# Side-chain replacements in a minibinder against very short patch repair endonuclease

Target, bacterial very short patch repair endonuclease: MADVHSKETRSYNMSRIRSKDTKPELLVRKFLHKNGFRYRLHVKDMPGKPDIVLPKYKTVIFIHGCFWHGHEGCKKAALPETRREWWETKINYNNKNDVNVEALLKAAGWNIITIWQCDMKKSLLENTFNNLLENLRQIS

Starting minibinder: SIFEKLAKFMELFMDGKDDEAGKIAKELVADEEGRDELINMAKSMLNDKEKEAFLELFEKYVEQ

Modelled complex:
């Protein structure tokens, strides 16, 4: 529970965090807006703190960095040789956490859409967004 | 590679070696992919307290 000046300080800090958004995150938000979808950001009380929440569709969108979430078969998920065992442990922990987060969200009735950042490169972007639209329209 | 630099950043940052970590952060943000992956690392791997320390480092060494 924050008091009044704690609330103002947190609001300023949240603005600083938002200015650190990645390009894939901004592209997805722009696409959703262009296509008339209303969404919410930074919903803190949800498991996994989804990047985007669409309440009308009871749907969350995760935009996953391939390295950090261990995207299977993806060149961008290759581990460094330096401290490889430490990185394997960290990525395996993230994978287990992702599974737990998805289970919690599904138990609460949420649909989950995951977009891998490798699928956000320019040559794949149209296909990725068409798939996103299809998924959202099937829910409604 | 970007991810070898990110691993070295993470090791230095977690060890409290802010000047060395900041130097690597500055190299990483020289291109958009490096910047995005540094931010992805912070969002994926850091708790709230560590994120505050990261933002201070980022503002000091990258945005100054």
């Amino acid at each position: 529970m924050a008091d009044v000046h704690s609330k103002e300080t947190r609001s300023y800090n949240m603005s600083r965090i938002r200015s650190k958004d990645t390009k894939p995150e901004l592209l997805v938000r722009k696409f959703l807006h262009k296509n008339g979808f209303r969404y919410r950001l930074h919903v803190k009380d949800m498991p996994g703190k989804p990047d985007i929440v669409l309440p009308k569709y009871k749907t969350v969108i995760f935009i996953h960095g391939c390295f950090w979430h261990g995207h299977e078969g993806c060149k961008k998920a290759a581990l460094p040789e330096t401290r490889r065992e430490w990185w394997e442990t960290k990525i395996n922990y993230n994978n287990k956490n992702d599974v737990n987060v998805e289970a919690l969200l599904k138990a609460a009735g949420w649909n989950i859409i995951t977009i891998w950042q490798c699928d956000m490169k320019k040559s794949l972007l149209e296909n990725t967004f068409n798939n996103l639209l299809e998924n959202l329209r099937q829910i409604s | 590679s970007i991810f070898e630099k990110l691993a070295k950043f993470m090791e230095l940052f977690m060890d409290g070696k802010d000047d060395e970590a900041g130097k690597i952060a500055k190299e990483l943000v020289a291109d958009e992919e490096g910047r995005d992956e540094l931010i992805n690392m912070a969002k994926s791997m850091l708790n709230d307290k560590e994120k505050e320390a990261f933002l201070e480092l980022f503002e000091k060494y990258v945005e100054q």

All structures and effects described here are computed predictions, and none has been checked by experiment.

(1) N40F replaces Asn40 in binder helix 3, which lies against target Trp68 and hydrogen-bonds to Gln117. The predicted annotation for N40F is strongly affinity-enhancing. Phe40 touches both residues and also reaches target Thr22, His64 and Gly65, suggesting that the ring fills space the smaller amide leaves open. Binder Glu37 now hydrogen-bonds to Gln117. This variant becomes the parent, on which further replacements are made.

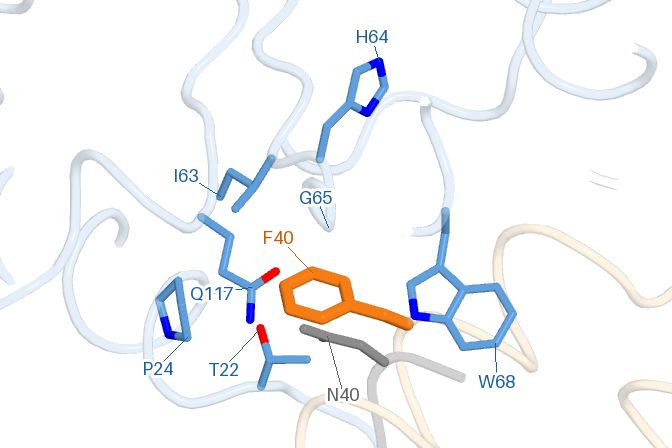
N40F (old side chain gray, new orange) with target Thr22, His64, Gly65, Trp68 and Gln117 (blue). Here and below, any dashes link polar atoms that lie close in one sampled model; a bond that most other predictions lack is treated as absent in the text.

(2) E4R alters helix 1, where Glu4 grazes target Thr82, while E63H and Q64K alter the binder's C-terminus. Glu63 forms a salt bridge with target Arg16 and a hydrogen bond with Ser19; Gln64 has no lasting partner. In this variant, predicted recognition of the target is poorer. None of the new residues holds a contact. Losing the Glu63 bonds may contribute, but the replacements are not separated. The parent is retained.

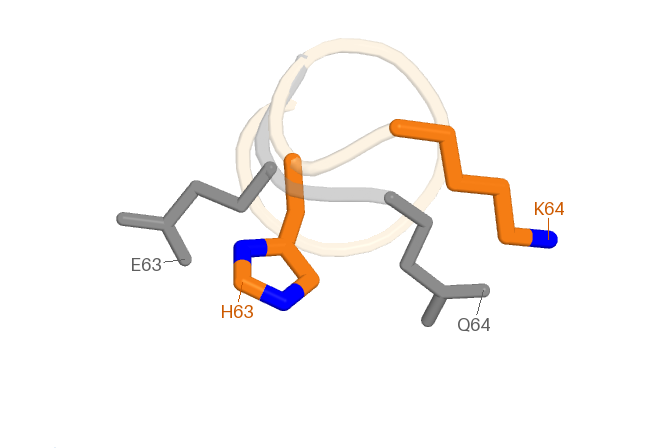
E63H and Q64K, with the old binder overlaid on the new pose and no target residue near enough to draw.

(3) I39V, L55Q and E63K span helices 3 and 4. Ile39 touches target Lys20 and Thr22, Leu55 touches Lys20, and Glu63 bonds to Arg16 and Ser19. Once these replacements are introduced, the binder is predicted to be neither tighter nor weaker, and the parent stays. Val39 keeps its neighbors and adds target Ser19, Gln55 hydrogen-bonds to Ser19, and Lys63 only brushes Ile17. The Glu63 salt bridge thus seems dispensable, or else the new contacts offset its loss.

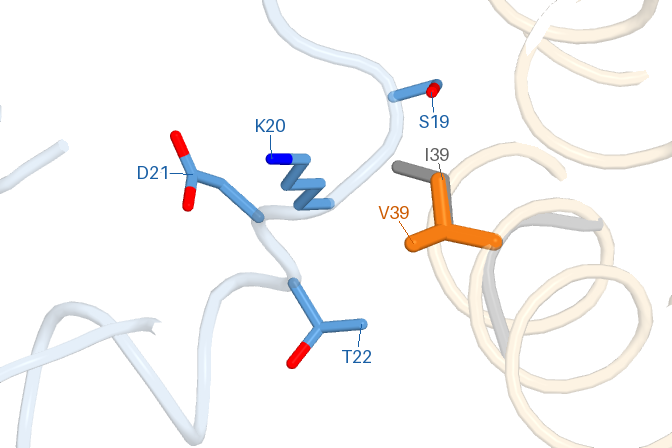
I39V with target Ser19, Lys20, Asp21 and Thr22.

(4) E11R replaces the helix 1 glutamate paired with target Arg83, and M45R replaces the helix 3 methionine resting on target Trp68 and Lys90. In the model, the pair appears to impair binding severely. Arg11 has no stable partner. Arg45 keeps the methionine's neighbors and hydrogen-bonds to target Asn94 and the Lys90 backbone, but sits near that lysine's positive charge. Added positive charge probably suits this basic surface poorly at either or both sites. Neither replacement is kept.

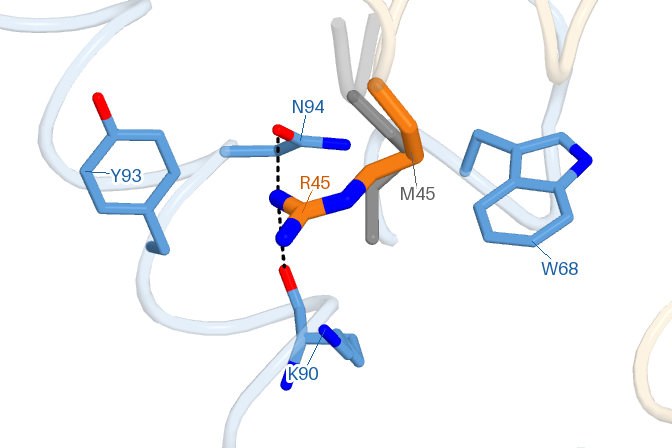
M45R with target Trp68, Lys90, Tyr93 and Asn94.

(5) I39E, D48E and E63Y replace the isoleucine against target Lys20 and Thr22 and two helix 4 acids, paired with target Lys49 and Arg16 respectively. Within the binder, these changes decrease predicted affinity for the target. The pose shifts: Glu39 pairs with Arg16, Glu48 loses Lys49, and Tyr63 lies along target Arg10, Asn13 and Met14. These new contacts may not repay the loss of nonpolar packing at position 39 and of the earlier salt bridges. The parent is unchanged.

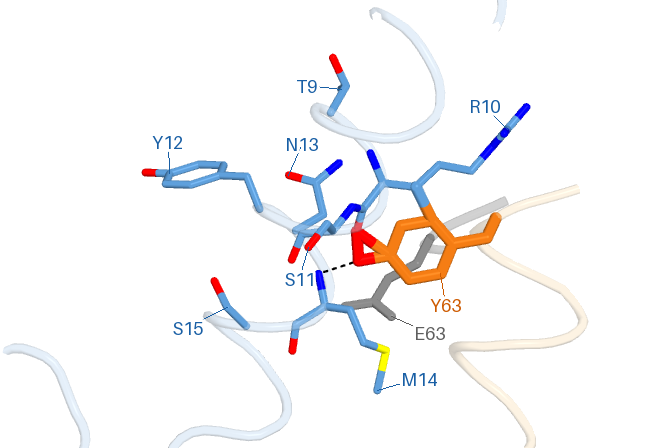
E63Y with target Arg10, Asn13 and Met14, the old binder overlaid on the new pose.

(6) M10Y, R35T and F58L fall in helices 1, 3 and 4. Met10 touches target Trp86, Arg35 hydrogen-bonds to the target backbone at Ser19 and Asp21, and Phe58 skims Ser19. This form of the binder is predicted to grip the target more tightly. In a shifted pose, Tyr10 meets both Trp86 and Trp87, Thr35 hydrogen-bonds to target Asn13 and touches Arg16 and Ile17, and Leu58 meets target Met14 and Ile17. The smaller residues may let this target helix settle against the binder, although no single replacement can be credited. All three enter the parent.

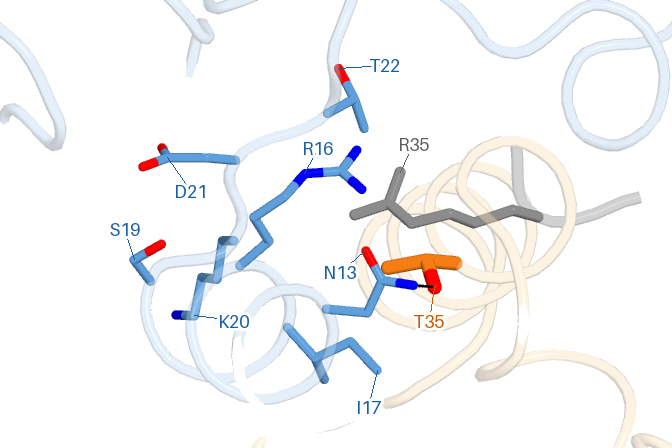
R35T with target Asn13, Arg16, Ile17, Ser19 and Asp21.

(7) V29W and F54V alter helices 2 and 4. Val29 touches target Arg10 and Met14 and bonds through its backbone to Asn13, while Phe54 touches target Ile17. The predicted annotation for the pair is affinity-reducing. Trp29 lies against Asn13 and Ile17, leaving Arg10 and Met14, and Val54 makes no lasting contact. The indole may be too bulky for the valine's site, though shrinking residue 54 could also contribute. The parent stands.

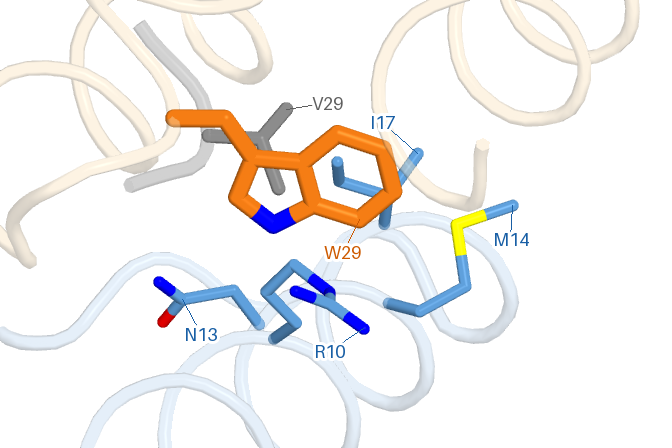
V29W with target Arg10, Asn13, Met14 and Ile17.

(8) E32W replaces a helix 3 glutamate that leans on target Lys23. In the E32W variant, predicted recognition of the target is intact. Trp32 leans on the same lysine and finds no further partner, so neither negative charge nor extra bulk seems decisive here. The replacement is not carried forward.

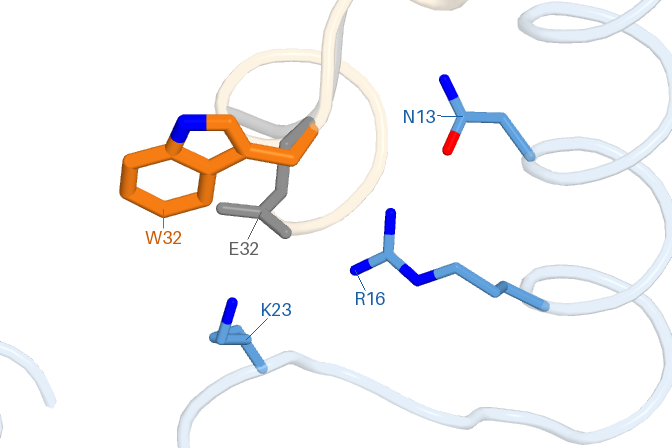
E32W with target Asn13, Arg16 and Lys23.

(9) F54L removes the helix 4 ring that touches target Ile17. Once F54L is introduced, the binder is expected to be neither tighter nor weaker. Leu54 has no persistent contact, while binder Leu55 picks up target Arg18. The ring's contact seems expendable, which points toward Trp29 as the liability in variant 7, although valine and leucine need not behave alike. The parent keeps Phe54.

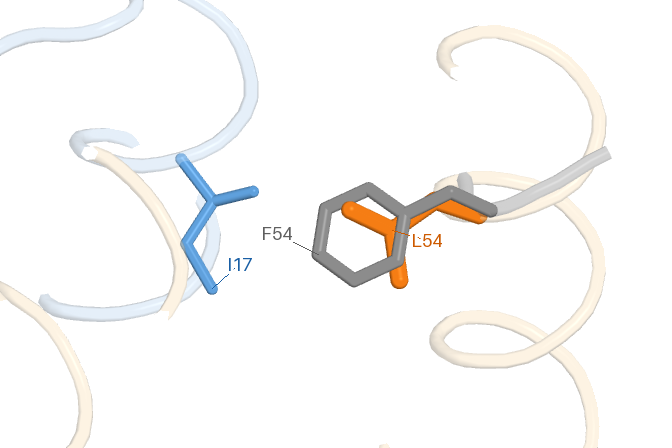
F54L with target Ile17.

(10) D36Y and F40Q lie a turn apart on helix 3. Asp36 pairs with target Arg16, touches Thr22 and Lys23, and hydrogen-bonds to the Lys23 backbone; Phe40 covers target Thr22, His64, Gly65 and Gln117. The two replacements appear to impair modelled binding. Tyr36 touches target Thr22, Pro24 and Gln117 without the aspartate's polar bonds, and Gln40 only hydrogen-bonds to the Gly65 backbone. Given variant 1, losing the ring at position 40 probably explains part of the decline. Both are discarded.

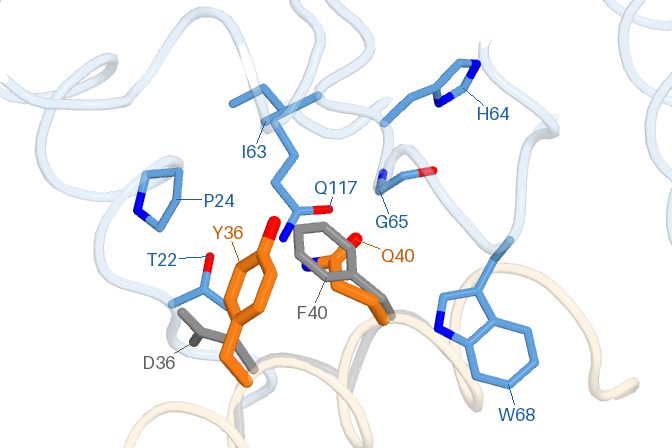
F40Q and D36Y with target Thr22, Pro24, His64, Gly65 and Gln117.

(11) V29E and A30L in helix 2 accompany K43N in helix 3. Val29 rests on target Arg10 and Met14, and Ala30 grazes Thr9 and Asn13. Lys43 contacts target Lys20 and forms salt bridges with Glu25 and Asp51. Within the binder, these changes decrease computed affinity. Glu29 merely brushes target His5, Leu30 bonds through its backbone to Asn13, and Asn43 scarcely reaches Lys20. The lost salt bridges and lost valine packing are both plausible causes. The parent is retained.

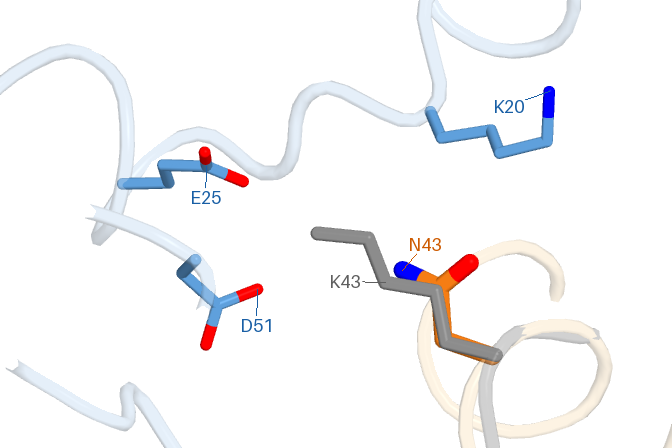
K43N with target Lys20, Glu25 and Asp51.

(12) A30E replaces the alanine near target Thr9 and Asn13, and T35V replaces the threonine that hydrogen-bonds to Asn13 and touches Arg16 and Ile17. This form of the binder is predicted to grip the target about as tightly as the parent. Glu30 finds no regular partner, while Val35 keeps the threonine's neighbors without the hydrogen bond. A small branched shape may therefore matter more than the hydroxyl. Neither replacement is adopted.

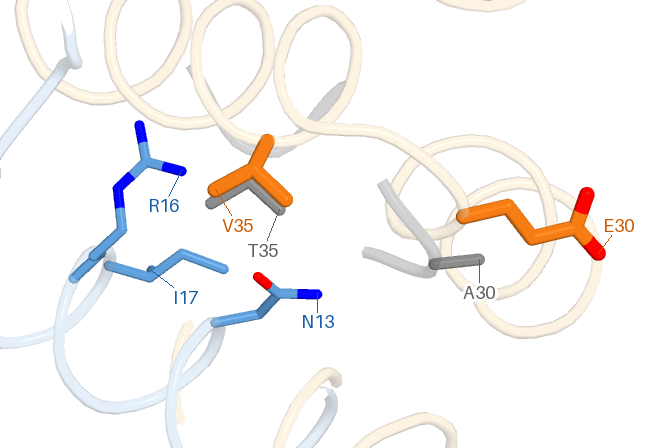
T35V and A30E with target Asn13, Arg16 and Ile17.

(13) E4K reverses a charge in helix 1. In the current parent, Glu4 touches target Pro80 and hydrogen-bonds to the Glu81 backbone, close to that residue's negative charge. The predicted annotation for E4K is affinity-neutral. Lys4 makes no sustained contact, so either the position contributes little or relief of repulsion balances the lost interactions. Glu4 stays.

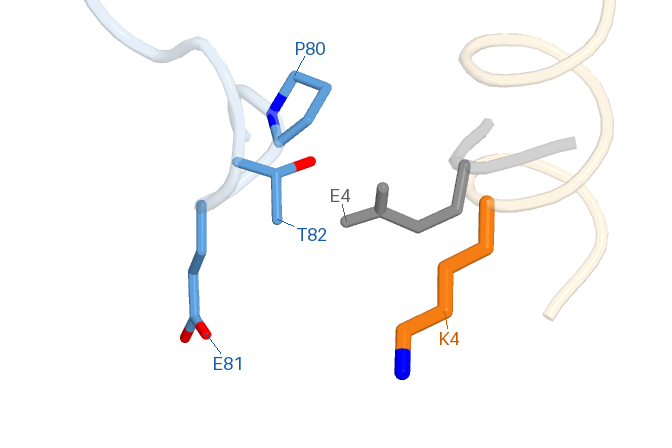
E4K with target Pro80, Glu81 and Thr82.

(14) L38K in helix 3 accompanies L58R and E59F in helix 4. Leu38 grazes target Ile17, Leu58 sits against Met14 and Ile17, and Glu59 pairs with target Arg18. In this variant, predicted recognition of the target is far poorer. The binder cannot be placed reliably, so no new contacts are available to explain the result. Positive charges beside a nonpolar patch on an arginine-rich helix are one possible cause, and a disturbed binder fold is another. The parent stands.

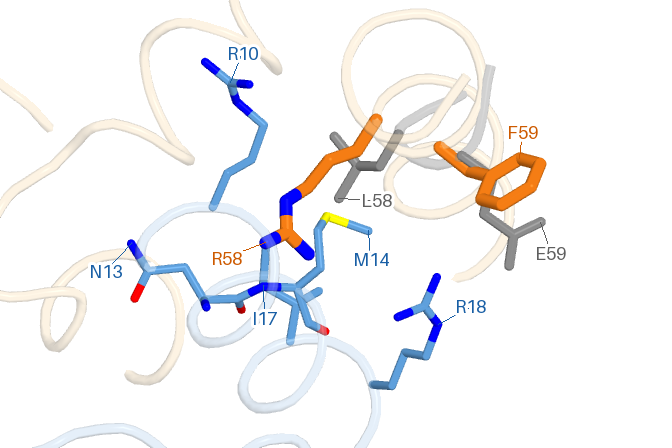
E59F and L58R, overlaid on the parent's pose, with target Met14, Ile17 and Arg18.

(15) F3Q and L6A alter helix 1, where Phe3 touches target Phe67 and Lys76 and Leu6 touches target Trp68. Once they are introduced, the design becomes a tighter binder in the model. Gln3 and Ala6 keep the same partners. Binder Ala7 trades target Pro80 for Phe67, Asp15 pairs with target Arg83, and Phe40 reaches target Ile63, although binder Glu33 loses its salt bridge to Lys76. Less bulk may let helix 1 seat better, but the individual effects are unresolved. Both replacements enter the parent.

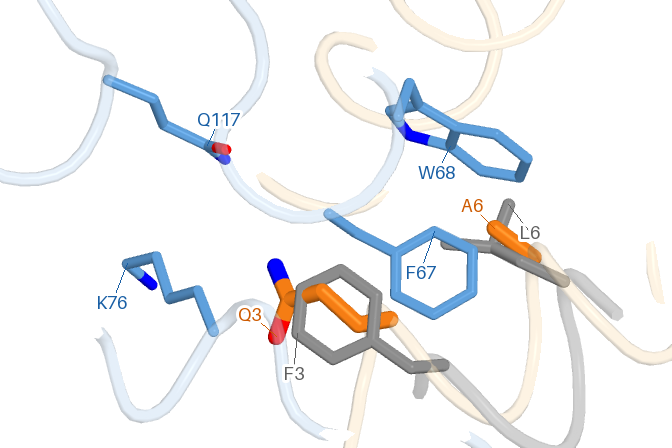
F3Q and L6A with target Phe67, Trp68, Lys76 and Gln117.

(16) D15G, D36N and F54W fall in helices 1, 3 and 4. Asp15 and Asp36 pair with target Arg83 and Arg16 respectively, and Phe54 touches target Ile17. Together, the replacements appear to have no appreciable effect on predicted binding. Gly15 loses its partner, Asn36 hydrogen-bonds to Arg16 and the target Lys23 backbone, and Trp54 still meets Ile17. Neither salt bridge seems essential in this combination, perhaps because asparagine preserves much of the bonding at position 36. The parent is retained.

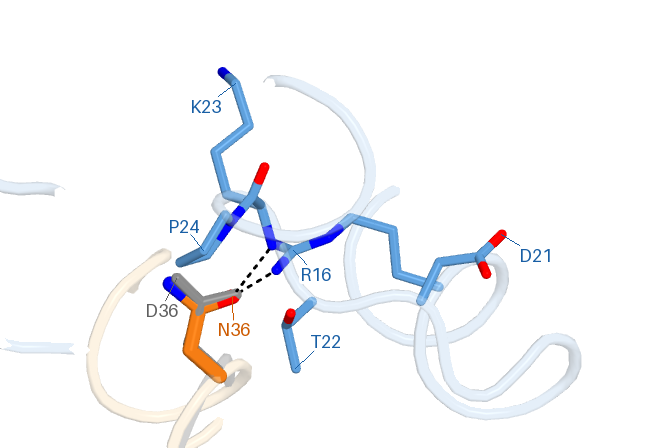
D36N with target Arg16, Thr22 and Lys23.

The best design overall is variant 15, which carries F3Q, L6A, M10Y, R35T, N40F and F58L. It ranks far above the starting design in the predictions, and its interface is modelled with confidence.

Final sequence: SIQEKAAKFYELFMDGKDDEAGKIAKELVADEEGTDELIFMAKSMLNDKEKEAFLELLEKYVEQ

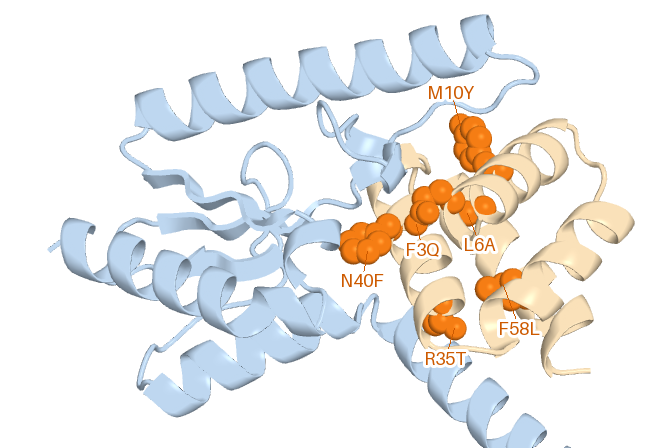
The final complex, with the target pale blue, the binder pale orange and side chains that differ from the start as orange spheres.

The predictions favor an interface centered on binder helix 3. The clearest preference is for phenylalanine at position 40, against target Thr22, Ile63, His64, Gly65 and Gln117; this is the only gain traced to a single replacement. Grouped replacements suggest a small branched residue at 35, aspartate or asparagine at 36, and an aliphatic residue at 39. They also support lysine at 43 facing target Glu25 and Asp51, and methionine at 45 beside target Trp68 and Lys90.

On one flank, the favored helix 1 has glutamine at 3 and alanine at 6 over target Phe67 and Trp68, with tyrosine at 10 and glutamate at 11 against target Trp86 and Trp87. On the other, modest nonpolar residues at 29 and 58 cover target Met14 and Ile17. Binder positions 4, 32 and 54 tolerate the single replacements tried.

The predictions disfavor combinations that put positive charge at 11 and 45 or at 38 and 58, a bulky or acidic residue at 29, an acid at 39, or a polar amide at 40. New hydrogen bonds or salt bridges alone do not ensure better predicted binding.